Mutating an antibody against a Phycisphaerae acylphosphatase

The target is acylphosphatase from Phycisphaerae, possibly a single domain of it: MSVTRRVVIFAGRVQGVGFRYTACELAKPLRFSGTVRNLADGTVELVAEGYDQDIDQLVRDLRERFAGFILNVVQTTAPPEGLVGPVKVIY

The starting antibody Fv (each chain numbered sequentially, with H: for heavy, L: for light and no prefix for the target): VH: EVQLVESGGGLVQPGGSLRLSCAASGFTFSDYWMSWVRQAPGKGLEWVANINEAGTIIYYLDSLKGRFTISRDNAKNSLYLQMNSLRAEDTAVYYCARLDDEGGMQFYPWGQGTLVTVSS VL: DIQMTQSPSSLSASVGDRVTITCRASQGFSFLAAWYQQKPGKAPKLLLYAADNRDSGVPSRFSGSGSGTDFTLTISSLQPEDFATYYCQQEYLGKITFGQGTKVEIK

In silico complex, binder last:
Amino acid sequence: MSVTRRVVIFAGRVQGVGFRYTACELAKPLRFSGTVRNLADGTVELVAEGYDQDIDQLVRDLRERFAGFILNVVQTTAPPEGLVGPVKVIY
Amino acid sequence: EVQLVESGGGLVQPGGSLRLSCAASGFTFSDYWMSWVRQAPGKGLEWVANINEAGTIIYYLDSLKGRFTISRDNAKNSLYLQMNSLRAEDTAVYYCARLDDEGGMQFYPWGQGTLVTVSS
Amino acid sequence: DIQMTQSPSSLSASVGDRVTITCRASQGFSFLAAWYQQKPGKAPKLLLYAADNRDSGVPSRFSGSGSGTDFTLTISSLQPEDFATYYCQQEYLGKITFGQGTKVEIK
């Protein structure tokens, strides 16, 4: 198992619904670092660095919590950039 | 400190129009969602509309959609509510409020409100 | 339509009493209840956000709990300055709904 970097884009009714706060709260017990932000096109970007199983757990929890709001999720993998600290909101 | 100041309220006849303004200071206005919330005399709070940082995502109370338009001018640190086809039931104090999307969808701060009276 | 029902609509209590106000949404699911205090002629004041977080400067006698559709506000020892109307608030699908309010009178 190795640390991966994943960029996850959530599309749908995802802004103005407490999505970023919820992502940070759900991430607290998981073992990764990351950022979450609203993008200008109405999507939410999650960047996560950690083990795939923990990142997968957060994505599952968000899809369940926001079932019916999330219309599409696009994920890409990249080399880790050394993120540290808890998941935080950025702008 | 952080302040929101509404203006533009007053007496207007049914069917008329009115534009409310809210001047923001003490924070980076363009970083926040903004809202209008109203309260009819002796009644509870009723949400009117939300607008995102860039003015590109807007939610309205369904019954007001088409009559009311929320907008913002980030260069002027100002929020607006254009109210058309006004009715007696639109009589209320209108509050400007900052919406904290990051902090859990709460309103802080609130302005002191501006009274709109719709009567013949 | 989402409706928020507060209980009770009004109450009278003595200084020192424990007061509990409940708020129930007709549908929706959220961590994200907020509570406001409003005194006559004043704008609402934020007390609690995200169900159980006190806003800065709010006395520790105010506490909150709940999730989903059911939320509570508790005042552990009512004080004379707590005479006010209290509103809950929830968000669902980008829309904000307030409860109808609970008027608290000190007796």

Every structure and outcome here reflects a computed view of the interface, not a lab measurement.

1. The first design is H:Glu102→Ala + L:Leu93→Lys. The glutamate rests on Val89 and hydrogen-bonds to Tyr91, while the leucine touches Phe69 and makes a backbone hydrogen bond to Arg13. The pair makes predicted binding much stronger and becomes the baseline. The alanine sits against Arg20 and Val89, the lysine lies along Arg13 and Phe69, and H:Glu53 gains a salt bridge to Arg20. A smaller, neutral residue may let neighboring acids settle around that arginine, though either mutation could be responsible.

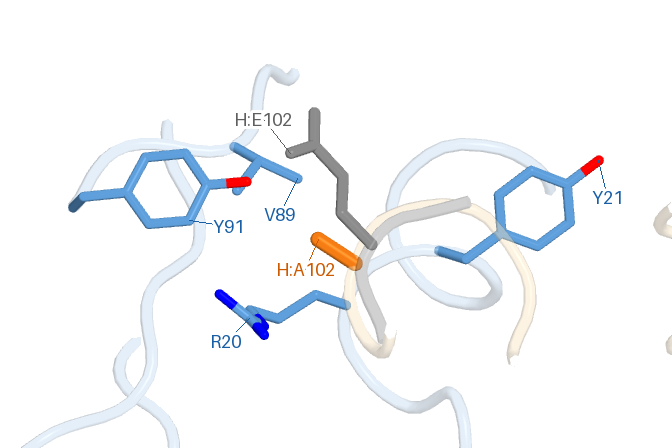
H:Glu102→Ala near Arg20, Val89 and Tyr91, with the old side chain gray, the new one orange and target residues blue. Each close-up shows one of several predicted models, with close polar atoms joined by dashes; the text goes by what most predictions agree on, which may be fewer bonds.

2. Next comes H:Asp101→Glu + H:Gly103→Leu. The aspartate hydrogen-bonds to Asn38 and the backbone of Gly16, Val17 and Gly18, and pairs with Arg20; the glycine grazes Tyr21. Given these mutations, the antibody is predicted to bind worse. The leucine meets Tyr21 and the glutamate keeps the salt bridge, but the bonds to Val17 and Gly18 disappear. The longer acid probably fits this target loop less well.

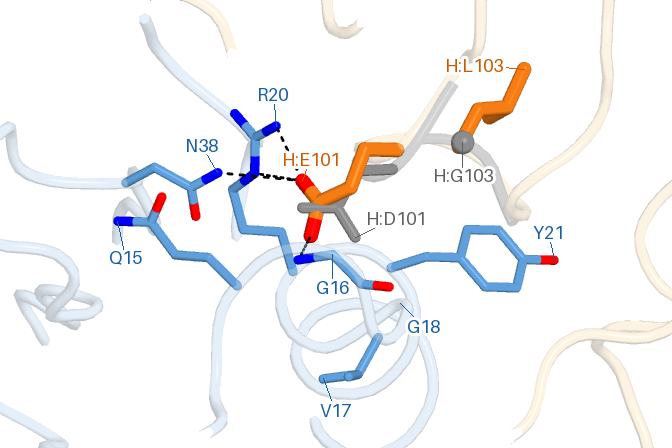
H:Asp101→Glu + H:Gly103→Leu beside the Gln15–Gly18 loop, Arg20 and Tyr21.

3. H:Ala102→Glu + L:Glu91→Tyr replaces the alanine against Arg20 and Val89 and a glutamate against Val17. The predicted direction for binding is sharply downward. No reliable bound arrangement emerges, so contacts cannot explain the drop. Undoing part of the first design may contribute, as may the bulk of the tyrosine.

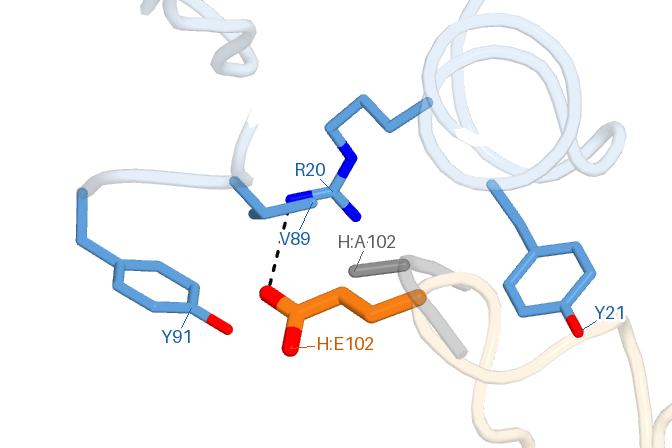
H:Ala102→Glu with the target's Arg20, Tyr21, Val89 and Tyr91.

4. H:Glu53→Pro + H:Asp101→Arg changes acids that each pair with Arg20 and hydrogen-bond to Asn38, the aspartate also holding the Gly16–Gly18 backbone. This variant is expected to bind far worse, and it cannot be placed on the target with confidence. A positive charge facing Arg20 is a plausible cause, and proline may also distort CDR-H2.

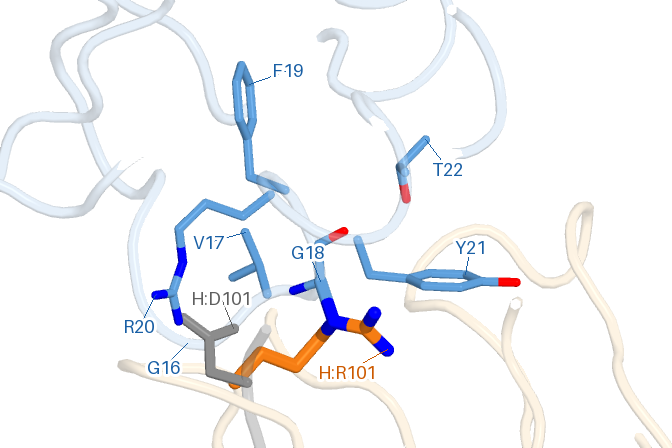
H:Asp101→Arg with the target stretch from Gly16 to Thr22.

5. In H:Gly103→Val + L:Leu32→Arg, both original residues meet Tyr21, the glycine faintly and the leucine snugly. Modelled binding is severely impaired. The valine still only skims Tyr21, while the arginine bonds to the backbone of Val17. H:Asp101 loses its bonds to Val17 and Gly18, and H:Glu53 its salt bridge, suggesting that the new arrangement disturbs a more valuable polar network.

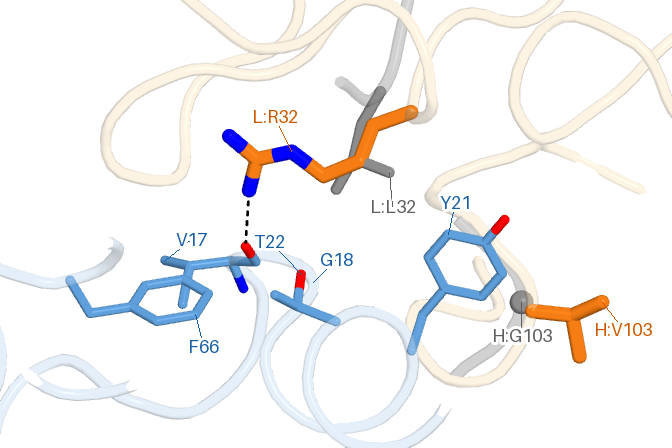
H:Gly103→Val + L:Leu32→Arg around Val17, Gly18 and Tyr21.

6. H:Leu99→Phe + L:Asp52→Ser alters residues with no consistent target contact. The result is a predicted gain in affinity, and both mutations join the baseline. The phenylalanine just brushes Gly16, and the serine remains unengaged. Elsewhere, H:Asn52 gains a hydrogen bond to Gln15 and H:Thr56 to the Ala40 backbone, while H:Ile57 leaves Gln15 and H:Asp101 releases Asn38. The benefit looks indirect, perhaps a small shift in how the heavy chain sits.

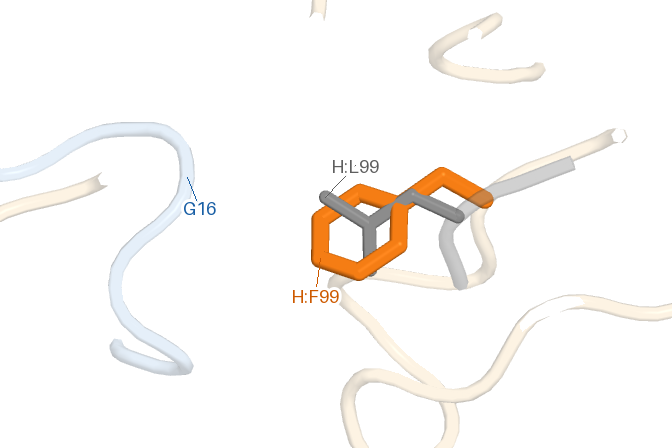
H:Leu99→Phe next to the target's Gly16.

7. H:Asp101→Trp + L:Ala50→Gln swaps the aspartate engaging Gly16–Gly18 and Arg20, plus an alanine at the edge of Tyr21. The combination makes expected binding much weaker, with no dependable model of the complex. Tryptophan is large and has no carboxylate, so it presumably cannot do the aspartate's job.

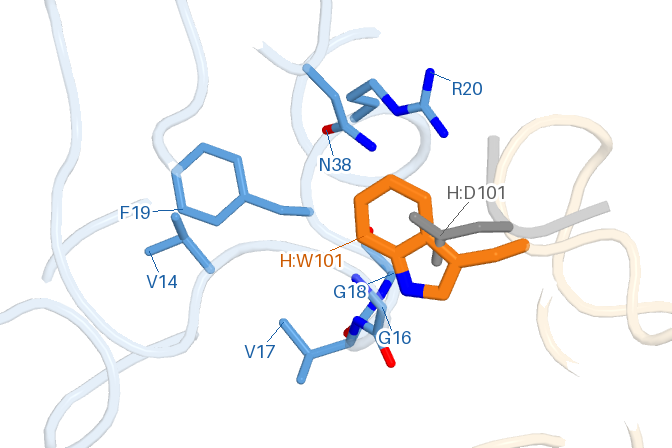
H:Asp101→Trp among Gly16, Val17, Gly18, Arg20 and Asn38.

8. H:Trp33→Gln + L:Gly94→Ser replaces a ring lying on Gln15 and Gly16 and a glycine lightly touching Gly16 and Val17. With these changes, the antibody is predicted to bind much worse. The serine hydrogen-bonds to Arg13, but the glutamine makes only glancing contacts, and CDR-H2 loses interactions with Gln15, Ala40 and Gly42. The broad tryptophan ring may both cover the target loop and support its own neighbors.

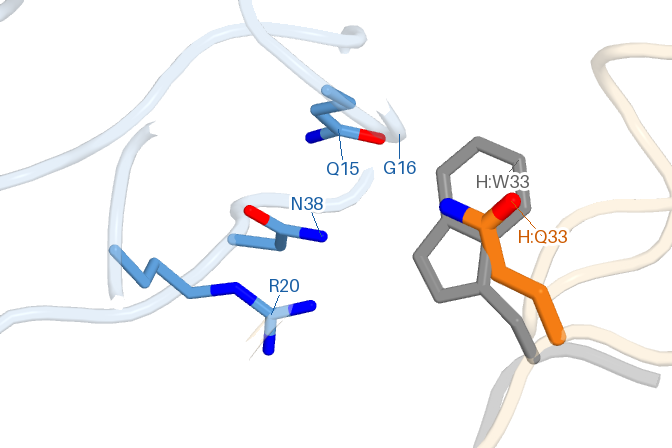
H:Trp33→Gln beside Gln15, Gly16, Arg20 and Asn38.

9. H:Asp101→Thr + H:Gly104→Glu exchanges the acid at Gly16–Gly18 and Arg20 and puts one where a glycine grazes Tyr21. Computed binding heads steeply downward, and the antibody's placement becomes uncertain. An acid farther along CDR-H3 apparently cannot stand in for the aspartate, although losing the glycine could carry its own cost.

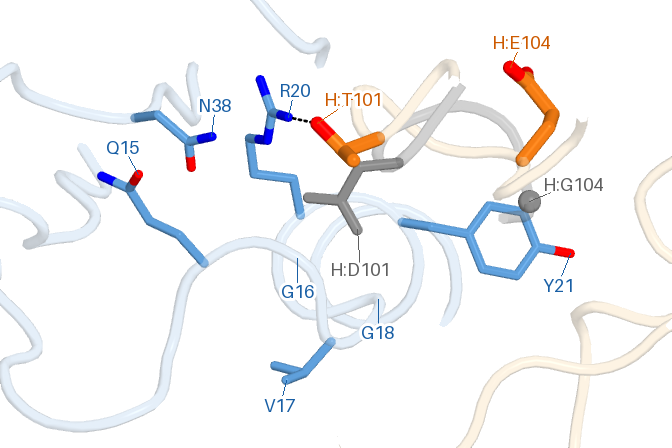
H:Asp101→Thr + H:Gly104→Glu with Gln15–Gly18, Arg20 and Tyr21.

10. H:Asn52→Phe + H:Thr56→Leu changes the residues that hydrogen-bond to Gln15 and the Ala40 backbone, respectively. The variant is expected to bind far worse. The phenylalanine lies against Gln15 and Gly16, but the leucine hardly reaches Ala40, and H:Tyr59 and H:Asp101 lose bonds to the backbone of Gln15 and Val17. Hydrophobic bulk seems a poor substitute for small polar groups here.

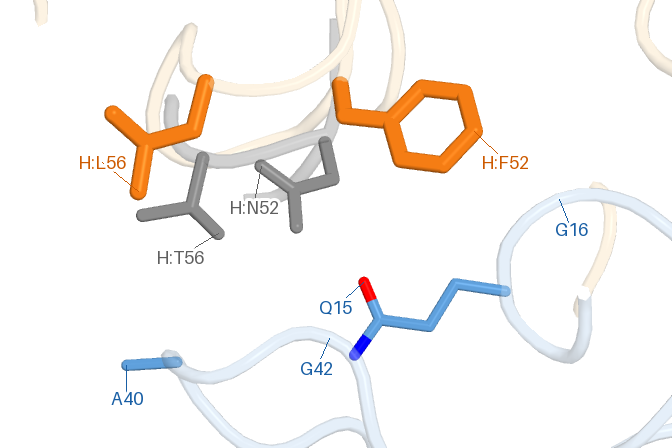
H:Asn52→Phe + H:Thr56→Leu near Gln15, Gly16, Ala40 and Gly42.

11. H:Glu53→Lys + H:Gly104→Leu involves the glutamate that engages Arg20 and Asn38 and a glycine in faint contact with Tyr21. Predicted binding is badly impaired, and no trustworthy complex is available to inspect. Lysine would trade attraction to Arg20 for repulsion, while leucine might restrict the shape of CDR-H3.

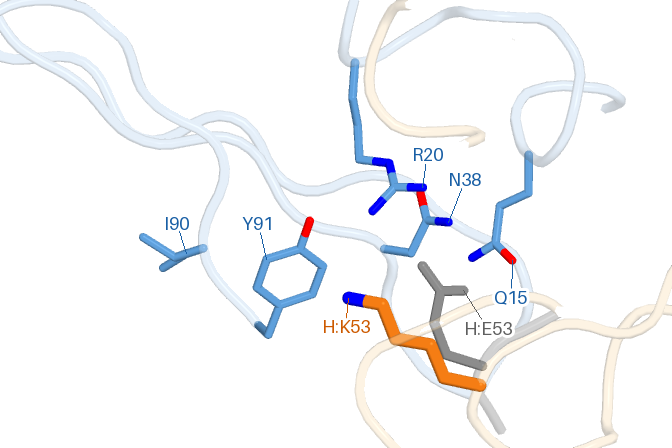
H:Glu53→Lys laid onto the baseline's pose, with Gln15, Arg20, Asn38 and Tyr91.

12. H:Gly103→Asp + L:Glu91→Asp starts from a glycine skimming Tyr21 and a glutamate resting on Val17. The prediction is a loss in affinity. Each aspartate only brushes the same partner, although packing increases elsewhere, at Arg13, Gly16 and Gly18. The contacts offer no clear explanation; charges without polar partners, or the loss of glycine's flexibility, may be the cost.

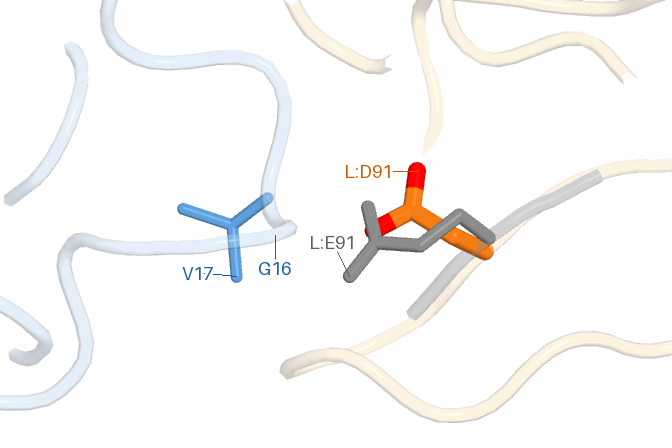
L:Glu91→Asp beside the target's Gly16 and Val17.

13. H:Glu53→Val + H:Ala54→Met changes the partner of Arg20 and Asn38, along with the alanine against Ala40. This makes modelled binding much weaker. Neither new side chain stays in touch with the target, and H:Asn52 and H:Thr56 lose their hydrogen bonds. Without the salt bridge, and with more bulk beside it, this part of CDR-H2 probably slips out of position.

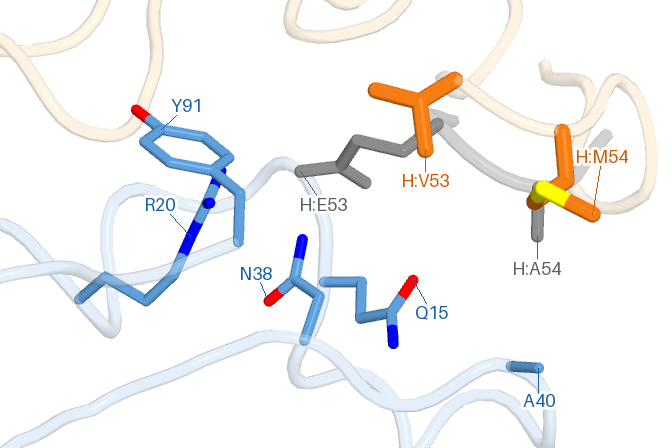
H:Glu53→Val + H:Ala54→Met with Arg20, Asn38 and Ala40.

14. H:Asp101→Asn + L:Glu91→Asp neutralizes the acid at Gly16–Gly18 and Arg20 and shortens the one on Val17. So changed, the antibody is predicted to bind far worse. The asparagine touches Gly16 and hydrogen-bonds to Arg20, but the backbone bonds are gone, as are the salt bridges from here and H:Glu53. L:Asp91 scarcely meets Val17. Since design 12 shares that light-chain mutation and suffers less, the missing charge is the likelier cause.

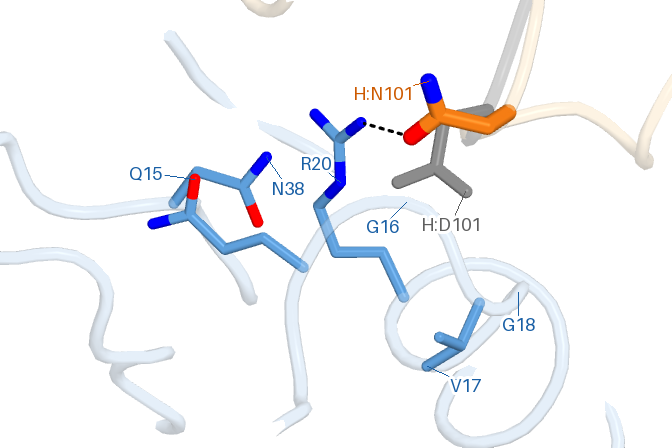
H:Asp101→Asn alongside Gln15–Gly18, Arg20 and Asn38.

15. H:Phe99→His + L:Phe31→Arg replaces rings in marginal contact, the first with Gly16 and the second with Tyr21 and Thr22. Predicted binding shows no real movement either way, so the baseline stays. The histidine has no lasting contact, and the arginine sits near the similarly charged Arg65. Neither ring seems essential, and solvent may soften the repulsion.

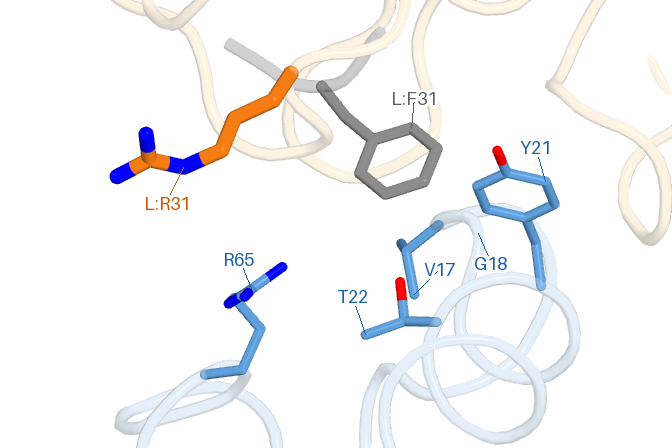
L:Phe31→Arg near Tyr21, Thr22 and Arg65.

16. L:Ala50→Ile + L:Glu91→Asn changes the alanine just reaching Tyr21 and the glutamate against Val17. This variant is predicted to bind better, and it becomes the baseline. The isoleucine packs against Tyr21 and the asparagine hydrogen-bonds to the Gly16 backbone, though H:Ala102 leaves Arg20. Either mutation may help: a larger hydrophobic group suits an aromatic ring, and an amide can donate a hydrogen bond where a carboxylate cannot.

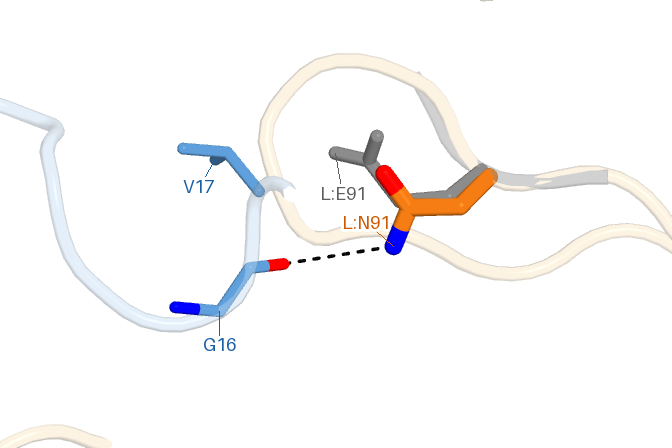
L:Glu91→Asn with the target's Gly16 and Val17.

17. H:Asp31→Ser + H:Tyr59→Trp swaps an aspartate touching Tyr91 and a tyrosine bonded to the Gln15 backbone. Binding is predicted to be impaired. The serine keeps the Tyr91 contact and H:Asp101 regains Asn38, but the tryptophan leans on Arg13 without bonding to Gln15. Loss of the tyrosine hydroxyl is a reasonable suspect.

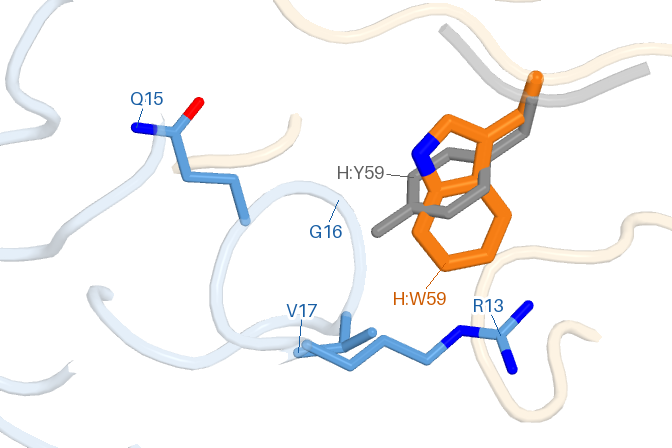
H:Tyr59→Trp beside Arg13, Gln15, Gly16 and Val17.

The best overall is design 16, predicted to bind far better than the start and with a confidently modelled interface. It carries H:Leu99→Phe + H:Glu102→Ala + L:Ala50→Ile + L:Asp52→Ser + L:Glu91→Asn + L:Leu93→Lys.

Its sequence is: VH: EVQLVESGGGLVQPGGSLRLSCAASGFTFSDYWMSWVRQAPGKGLEWVANINEAGTIIYYLDSLKGRFTISRDNAKNSLYLQMNSLRAEDTAVYYCARFDDAGGMQFYPWGQGTLVTVSS VL: DIQMTQSPSSLSASVGDRVTITCRASQGFSFLAAWYQQKPGKAPKLLLYIASNRDSGVPSRFSGSGSGTDFTLTISSLQPEDFATYYCQQNYKGKITFGQGTKVEIK

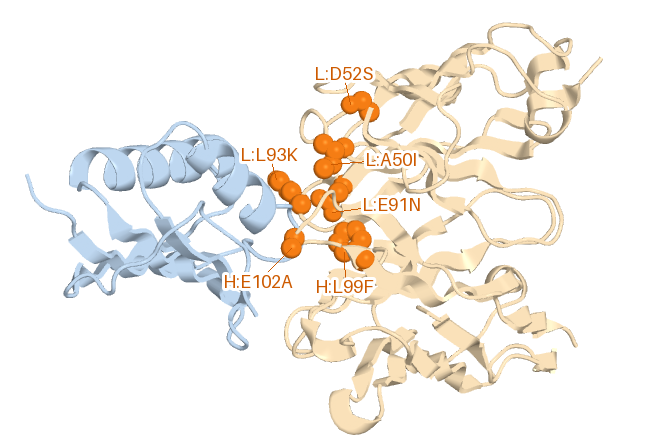
The final complex, with the target pale blue, the antibody pale orange and side chains that differ from the start as orange spheres.

What does this target want from a binder? Because the mutations come in pairs, lessons about single positions are inferences. The predictions most consistently favor aspartate at H:101, where a short acid can hold the Gly16–Gly18 backbone and pair with Arg20, supported by glutamate at H:53 against Arg20 and Asn38. Around them, they favor the broad ring of H:Trp33 over Gln15 and Gly16, and hydrogen-bonding side chains at H:52, H:56 and H:59 for Gln15 and Ala40.

The preferred designs also have a small neutral residue at H:102 by Val89, hydrophobic side chains at L:32 and L:50 against Tyr21, a neutral amide at L:91 for Gly16, and lysine at L:93 along Arg13 and Phe69. H:99 and L:31 appear more tolerant.

The predictions argue against positive charges facing Arg20, replacements for H:Asp101 even as similar as glutamate or asparagine, hydrophobic substitutes for the polar residues of CDR-H2, and side chains in place of H:Gly103 or H:Gly104. They favor adding contacts while leaving the network around Gly16–Gly18 and Arg20 intact.